# Redesigning a nanobody against an Hpt domain-containing protein

The target is an Hpt domain-containing protein from Pseudomonadaceae.

Target sequence: MPDLPMDLDPVVQSTLRELMQDDYPLLLDTFIQDGKKRLATLASSLERQHWDTFRQAAHSFKGSCGNMGAEALQYACERAEQAGLHGDAEVASQCYLEMRELFQRVQLRLER

Starting nanobody, numbered sequentially along the chain: EVQLVESGGGLVKPGGSLRLSCAASGFPFNVHSLAWFRQAPGKEREFVSAINFFGNTEYADSVKGRFTISRDNAKNSLYLQMNSLRAEDTAVYYCAATFYLFPPLSREEEYDYWGQGTLVTVSS

Structure prediction before any mutation:
């Protein structure tokens, strides 16, 4: 069985703490607020089937997740981006729900 | 409200220098990557230079050795020192910002916030 993607890579987080030093809490808060905004955009664009908006929000969120080491969420964002590119409402809805759950898990780990 | 306000543009002769500034507000400046883009009349906007939050820089080949990007986190300001200016540097210069930590920083579509631009004219 292939390795499962992590909710949050602790090596990436340790590296970010070292690089950011006093700015690390600001980095975390910025990521959390950005994630909330993008999930809200994904929800509304999914409901209205505004696929370009959905795809763009998923794309941007994927980049942020990669930077923070949120591998499972990053993978879900990639799938959501592809669903938006193809206008696949069923897959997009499934990806959105998964992204919401995974983000909640990431947020809890970052706020500890 | 997010604002990026460029200044320092003007008319300069070939071989001259200008320093552009970008004053930022309304977002956490210290954890954002910042860039300069430019757009000449009738052309697509192109990458000039970027600096990430820990100081790593990128430059378009056309400006390497002539332009220097810098940031001052205490002043929420981004700068572009432009030396040895040429006619082809004539453009509107835009300041941009993104929460995007790693290279490549040259991709316009990754920038969330944009200023309105400042005009640089290099002419005899």
């Amino acid at each position: 069985m292939p390795d499962l993607p992590m909710d949050l890579d602790p090596v990436v987080q340790s590296t970010l703490r070292e690089l950011m030093q006093d700015d690390y809490p600001l980095l975390l808060d910025t990521f959390i607020q950005d994630g909330k905004k993008r999930l809200a955009t994904l929800a509304s664009s999914l409901e209205r089937q505004h696929w370009d908006t959905f795809r763009q929000a998923a794309h941007s969120f994927k980049g942020s997740c990669g930077n923070m080491g949120a591998e499972a969420l990053q993978y879900a964002c990639e799938r959501a981006e592809q669903a938006g590119l193809h206008g696949d409402a069923e897959v997009a809805s499934q990806c959105y729900l998964e992204m919401r759950e995974l983000f909640q898990r990431v947020q809890l780990r970052l706020e500890r | 409200e997010v604002q990026l306000v460029e200044s320092g543009g003007g008319l300069v002769k070939p071989g001259g220098s200008l320093r552009l500034s970008c004053a930022a507000s309304g977002f956490p400046f210290n954890v954002h990557s910042l860039a300069w883009f430019r757009q000449a009349p009738g052309k697509e906007r192109e990458f000039v230079s970027a600096i990430n939050f820990f100081g790593n820089t990128e430059y378009a080949d056309s400006v390497k050795g002539r332009f220097t990007i810098s940031r001052d986190n205490a002043k929420n300001s981004l700068y572009l020192q432009m030396n040895s200016l040429r006619a082809e540097d004539t453009a509107v210069y835009y300041c941009a910002a993104t929460f995007y930590l790693f290279p490549p920083l040259s991709r316009e579509e990754e920038y969330d916030y944009w200023g309105q631009g400042t005009l640089v004219t290099v002419s005899s």

All structures here are predicted, and each statement about binding is computed from them rather than measured.

## 1. Proline 28 to alanine

Changing proline 28 to alanine in the binder's CDR1 leaves predicted binding essentially unchanged. Both side chains rest against target Leu26, which suggests that a small nonpolar group suffices for this contact. Nearby, binder Asn30 loses its hydrogen bond to target Asp23, at no evident net cost. The starting nanobody remains the parent sequence, on which the next design is built.

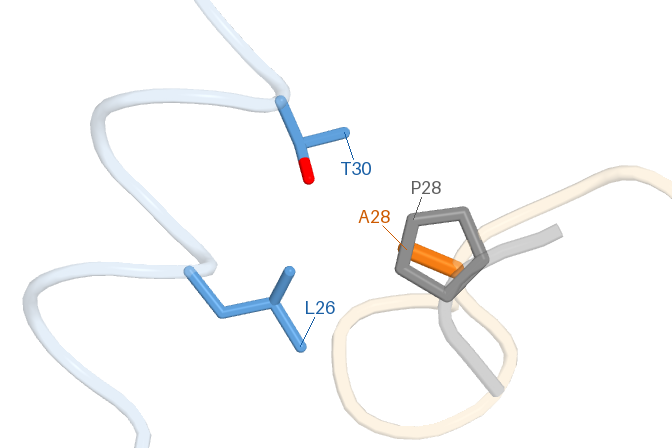
Proline 28 to alanine, with the old side chain in gray, the new one in orange, and target Leu26 and Thr30 in blue. Dashes in these pictures mark polar contacts in a single prediction; only those that persist from model to model count as bonds in the text.

## 2. Tyrosine 100 to arginine

In CDR3, changing tyrosine 100 to arginine increases predicted affinity. The tyrosine lies against target Gly63, whereas the arginine only grazes Gly63 and Asn67. Binder Asn30 also loses its hydrogen bond to target Asp23, and binder Phe102 its contact with Asn67, so the contacts do not explain the gain. Arg100 joins the parent sequence.

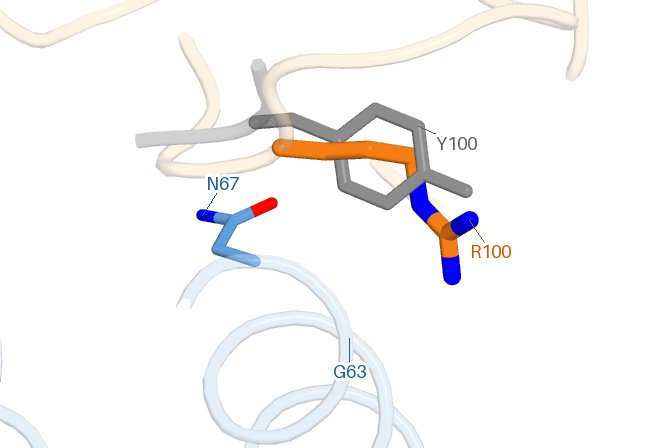
Tyrosine 100 to arginine, beside target Gly63 and Asn67.

## 3. Phenylalanine 99 to asparagine

Phenylalanine 99 to asparagine, also in CDR3, brings a large predicted loss. The parent's ring nestles among target Leu27, Thr30, Phe31 and Ser64, while its backbone hydrogen bonds to Asn67. With asparagine, the nanobody cannot be placed reliably on the target. A small polar amide is probably a poor substitute for a ring covering this largely nonpolar patch. Phe99 stays.

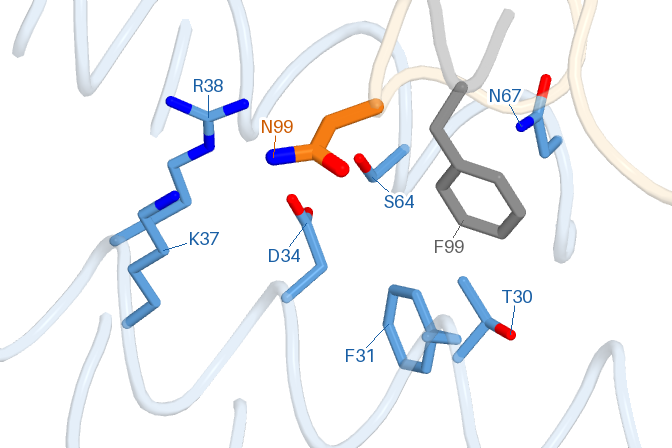
Phenylalanine 99 to asparagine, overlaid on the parent's pose, with target Thr30, Phe31, Asp34, Lys37, Arg38, Ser64 and Asn67.

## 4. Tyrosine 113 to phenylalanine

This design changes tyrosine 113 to phenylalanine at the end of CDR3, and it scores far below the parent sequence. The tyrosine only brushes target Lys37, yet removing its hydroxyl leaves the binding arrangement uncertain. The hydroxyl may offer the lysine a polar partner or help shape the loop, though so light a contact hardly explains the size of the loss. Tyr113 is kept.

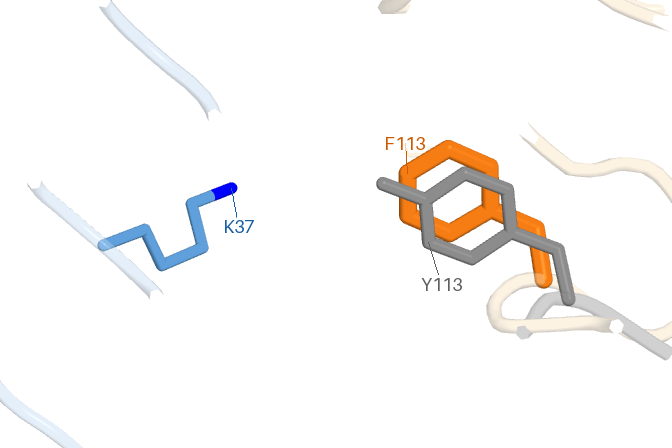
Tyrosine 113 to phenylalanine, near target Lys37.

## 5. Proline 28 to asparagine

With proline 28 changed to asparagine, the modelled interaction gets much weaker. In the current parent, the proline sits against target Leu26 and Thr30; the variant has no dependable placement. Since alanine is tolerated in the starting nanobody, this position may need a compact nonpolar side chain more than the proline ring itself. The parent retains Pro28.

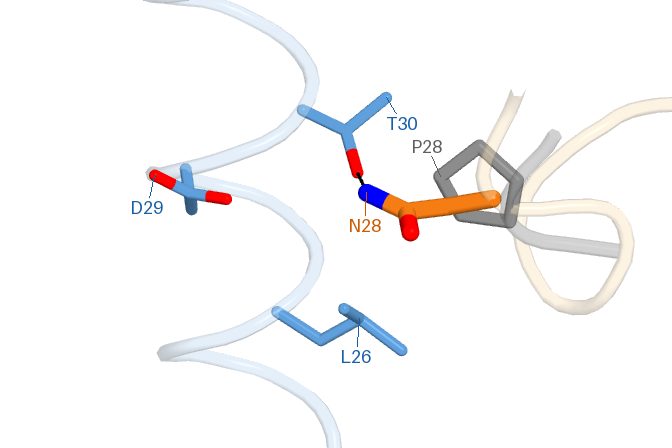
Proline 28 to asparagine, with target Leu26, Asp29 and Thr30.

## 6. Glutamate 110 to valine

Predicted binding is sharply reduced by changing glutamate 110 to valine in CDR3. The glutamate lies along target His59 and hydrogen bonds to it. Valine is shorter and has no side-chain atom able to make that bond, which may be why the prediction fails to settle on a convincing complex. The change is dropped.

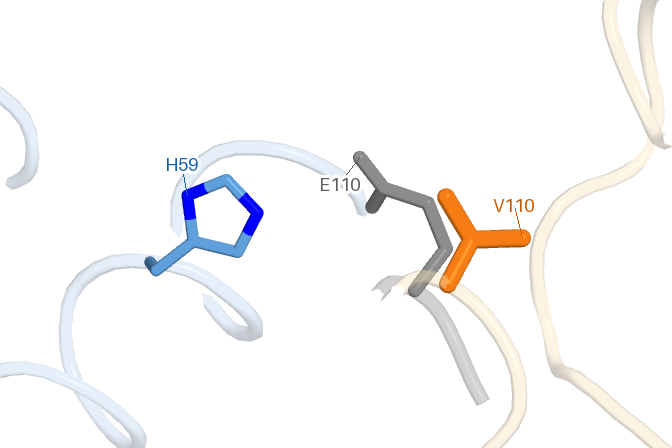
Glutamate 110 to valine, next to target His59.

## 7. Histidine 32 to asparagine

Changing histidine 32 to asparagine in CDR1 greatly decreases predicted affinity. The histidine makes only glancing contact with target Thr30, but without it the nanobody's position becomes unclear. Asparagine keeps some hydrogen-bonding ability while giving up the ring, so the ring's shape or bulk may be what matters. The parent sequence is unchanged.

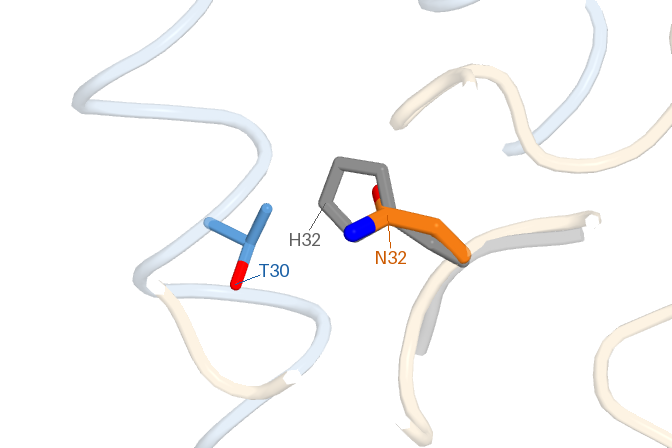
Histidine 32 to asparagine, overlaid on the parent's pose, with target Thr30.

## 8. Asparagine 30 to arginine

Asparagine 30 to arginine, in CDR1, gives a predicted gain. The asparagine scarcely reaches target Asp23 and Leu26, while the arginine lies against both and forms a salt bridge with Asp23. Its chemistry seems well matched to the pair, offering a long hydrocarbon stem for the leucine and a positive tip for the aspartate. Arg30 is carried forward alongside Arg100.

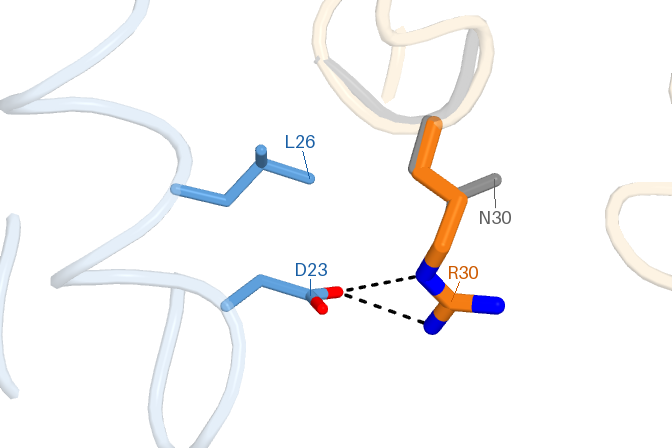
Asparagine 30 to arginine, with target Asp23 and Leu26.

## 9. Arginine 100 to serine

The design changing arginine 100 to serine scores below the parent sequence. Serine makes a hydrogen bond to target Asn67, which the arginine only skims. However, binder Phe99 and Leu101 lose their backbone hydrogen bonds to that same asparagine, and binder Val31 loses contact with target Met20. The new bond apparently does not repay what is lost around it, and Arg100 stays.

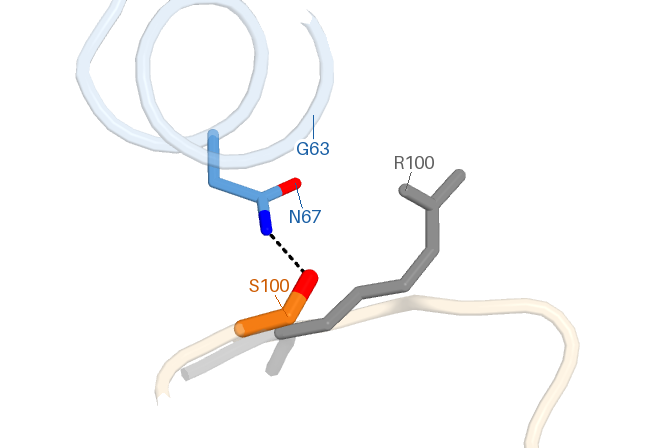
Arginine 100 to serine, near target Gly63 and Asn67.

## 10. Arginine 100 to lysine

Changing arginine 100 to lysine causes a large predicted loss. Lysine fits against target Ser60 and Gly63, making closer contact than arginine does, while binder Val31 parts from target Met20. These contacts do not readily account for so large a drop. Positive charge alone seems insufficient, and since tyrosine and serine also score below arginine, its guanidinium group may have a role of its own. Lysine is not adopted.

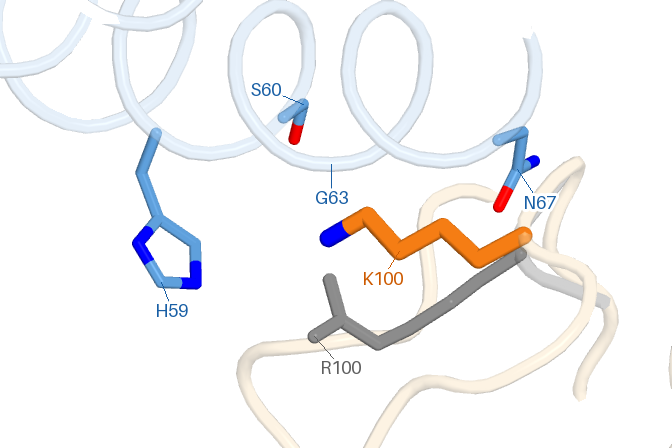
Arginine 100 to lysine, with target His59, Ser60, Gly63 and Asn67.

## 11. Glutamate 110 to valine

Glutamate 110 to valine, now in the parent carrying Arg30, makes the modelled interaction much weaker. The glutamate's hydrogen bond and close contact with target His59 disappear, and valine finds no consistent partner on the target. The same result in two backgrounds supports the idea that this position needs reach and a polar tip. Glu110 remains.

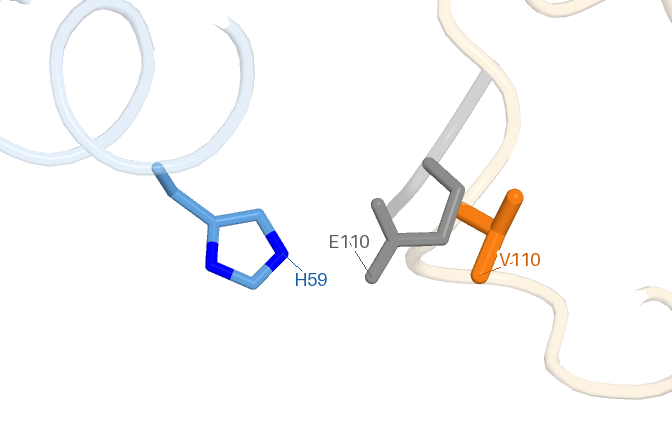
Glutamate 110 to valine, shown with target His59.

## 12. Aspartate 112 to arginine

Predicted affinity decreases steeply on changing aspartate 112 to arginine in CDR3. The aspartate forms a salt bridge with target Arg38 and a hydrogen bond with Ser60. Arginine trades these for a salt bridge with target Asp34 and contact with Lys37, bringing its positive charge close to both Lys37 and Arg38. Repulsion and the lost bonds probably outweigh the new pairing. Asp112 is kept.

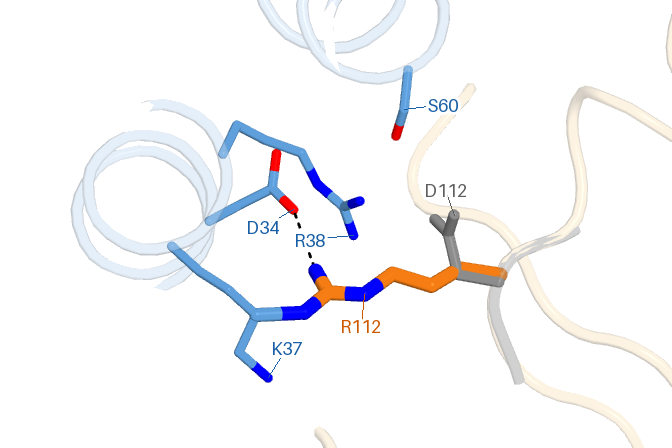
Aspartate 112 to arginine, among target Asp34, Lys37, Arg38 and Ser60.

## 13. Histidine 32 to phenylalanine

With histidine 32 changed to phenylalanine, predicted binding is improved. The phenyl ring settles against target Thr30, which histidine hardly reaches. A slightly larger, nonpolar ring plausibly suits the threonine's methyl group, in keeping with the loss seen for asparagine. The gain comes even though binder Val31 loses contact with target Met20 and Leu27. Phe32 enters the parent sequence.

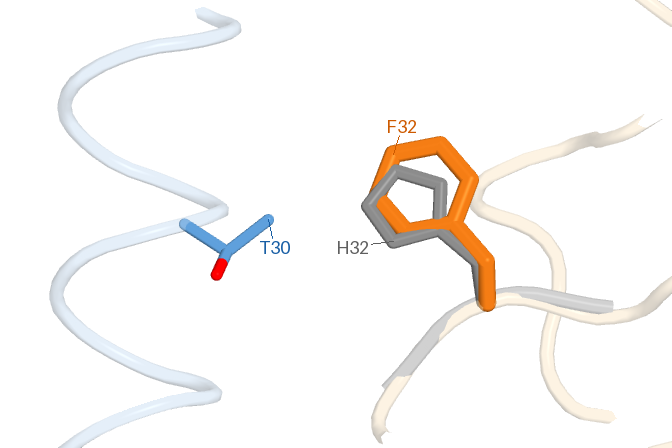
Histidine 32 to phenylalanine, beside target Thr30.

## 14. Phenylalanine 54 to isoleucine

In CDR2, phenylalanine 54 to isoleucine reduces predicted binding. The ring covers target Leu19 and Met20, whereas isoleucine keeps only a faint contact with Leu19. The neighboring binder Phe53 also loses contact with target Asp23. Both side chains at position 54 are hydrophobic, so the difference likely lies in the ring's reach and broad face. Phe54 stays.

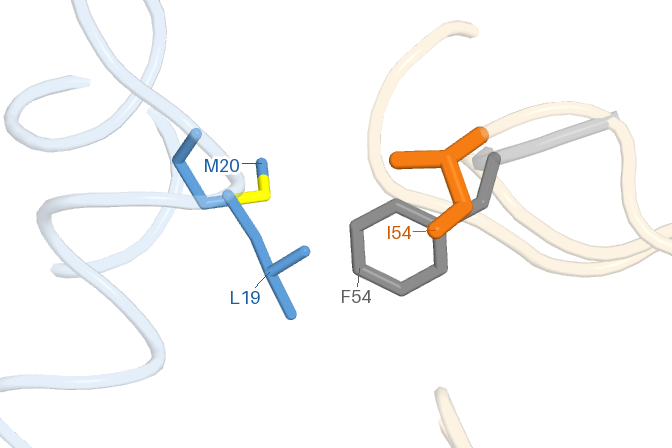
Phenylalanine 54 to isoleucine, with target Leu19 and Met20.

## 15. Arginine 30 to asparagine

Changing arginine 30 to asparagine restores the starting residue, and the design scores far below the parent sequence. The salt bridge with target Asp23 gives way to a slight touch. Binder Val31 regains target Met20 and Leu27, but binder Phe53, Phe54 and Leu101 lose contact with target Asp23, Met20 and Leu27, respectively. Arg30 may therefore help seat all three loops, and it is retained.

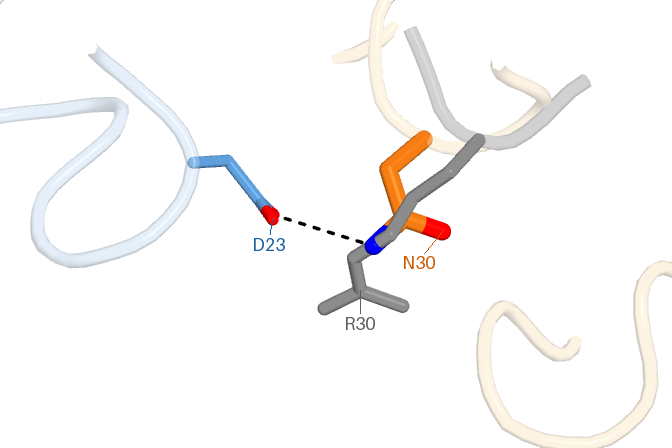
Arginine 30 to asparagine, near target Asp23.

## 16. Leucine 101 to valine

Leucine 101 to valine, in CDR3, produces a large predicted loss. Leucine contacts target Leu27 and Asn67 and hydrogen bonds to Asn67 through its backbone; valine merely grazes Asn67. Binder Phe99 loses its own backbone bond to that residue too. New contacts from binder Val31 to target Met20 and from binder Phe102 to target Leu16 do not compensate. Valine, shorter and branched nearer the backbone, probably falls short of Leu27 and shifts the loop. Leu101 remains.

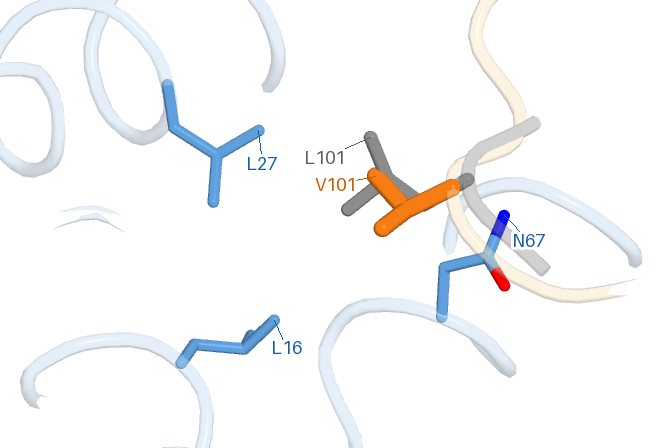
Leucine 101 to valine, with target Leu16, Leu27 and Asn67.

## 17. Phenylalanine 32 to valine

The modelled interaction gets far weaker on changing phenylalanine 32 to valine. The parent's ring leans on target Thr30, while the variant yields no trustworthy binding arrangement. Nonpolar character alone appears inadequate. Valine and asparagine both score far below the ringed residues they replace, which points to a preference for a flat aromatic side chain. Phe32 is kept.

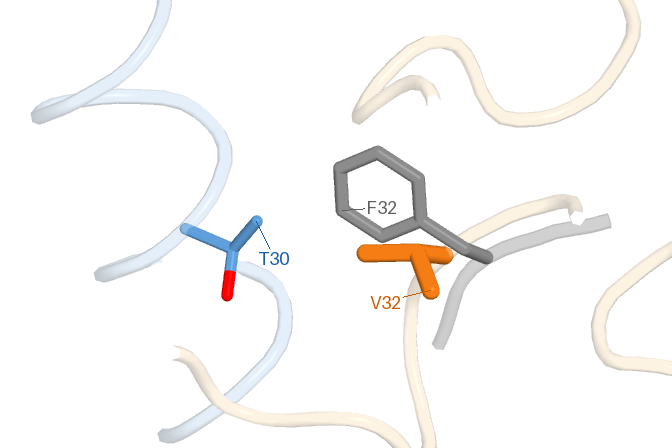
Phenylalanine 32 to valine, next to target Thr30.

## 18. Phenylalanine 53 to tyrosine

Changing phenylalanine 53 to tyrosine in CDR2 increases predicted affinity. Tyrosine preserves the ring's contacts with target Met20 and Asp23 and adds a hydrogen bond to Asp23. Binder Leu101 also gains contact with Met20. The added hydroxyl likely helps because the ring already sits where a nonpolar surface meets a carboxylate, a good hydrogen-bond acceptor. Tyr53 is carried forward.

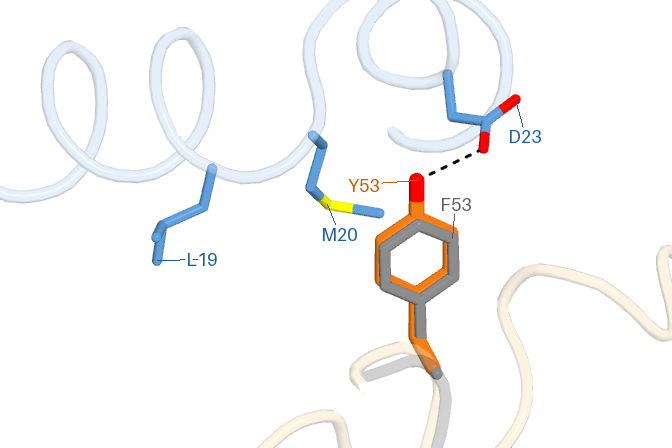
Phenylalanine 53 to tyrosine, with target Leu19, Met20 and Asp23.

## The resulting nanobody

Design 18 is the best overall, scoring far above the starting nanobody with a confidently predicted interface. It combines asparagine 30 to arginine, histidine 32 to phenylalanine, phenylalanine 53 to tyrosine and tyrosine 100 to arginine.

Final sequence: EVQLVESGGGLVKPGGSLRLSCAASGFPFRVFSLAWFRQAPGKEREFVSAINYFGNTEYADSVKGRFTISRDNAKNSLYLQMNSLRAEDTAVYYCAATFRLFPPLSREEEYDYWGQGTLVTVSS

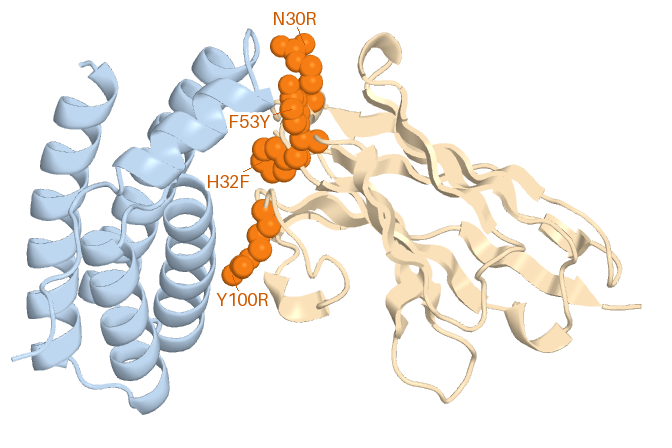
The whole final complex, with the target in pale blue, the binder in pale orange and the side chains that differ from the start as orange spheres.

## What this target wants from a binder

The predictions favor broad nonpolar contact with the target's helices. Binder Phe99 covers target Leu27, Thr30, Phe31 and Ser64, and binder Leu101 reaches target Met20 and Leu27; both also hold target Asn67 through backbone hydrogen bonds. Phenylalanine is favored at binder position 54, over target Leu19 and Met20, and at position 32, although its contact with target Thr30 is not evident in the final model. Binder Pro28 and Val31 meet Thr30 there, and position 28 appears to suit a small nonpolar residue.

Around this surface, the predictions favor matched polar partners. Target Asp23 takes a salt bridge from binder Arg30 and a hydrogen bond from binder Tyr53. In CDR3, Glu110 pairs with target His59, Asp112 with target Arg38 and Ser60, and Tyr113 hydrogen bonds to target Lys37 in the final model. Arginine is the best residue tried at binder position 100, beside target Gly63, for reasons the contacts leave unclear.

The predictions disfavor shrinking the binder's side chains at 32, 54, 99 and 101, putting asparagine at 28 or 30, removing the polar tips at 110 and 113, and placing a positive charge at 112. They also argue against gaining a new contact at the expense of the backbone hydrogen bonds to target Asn67.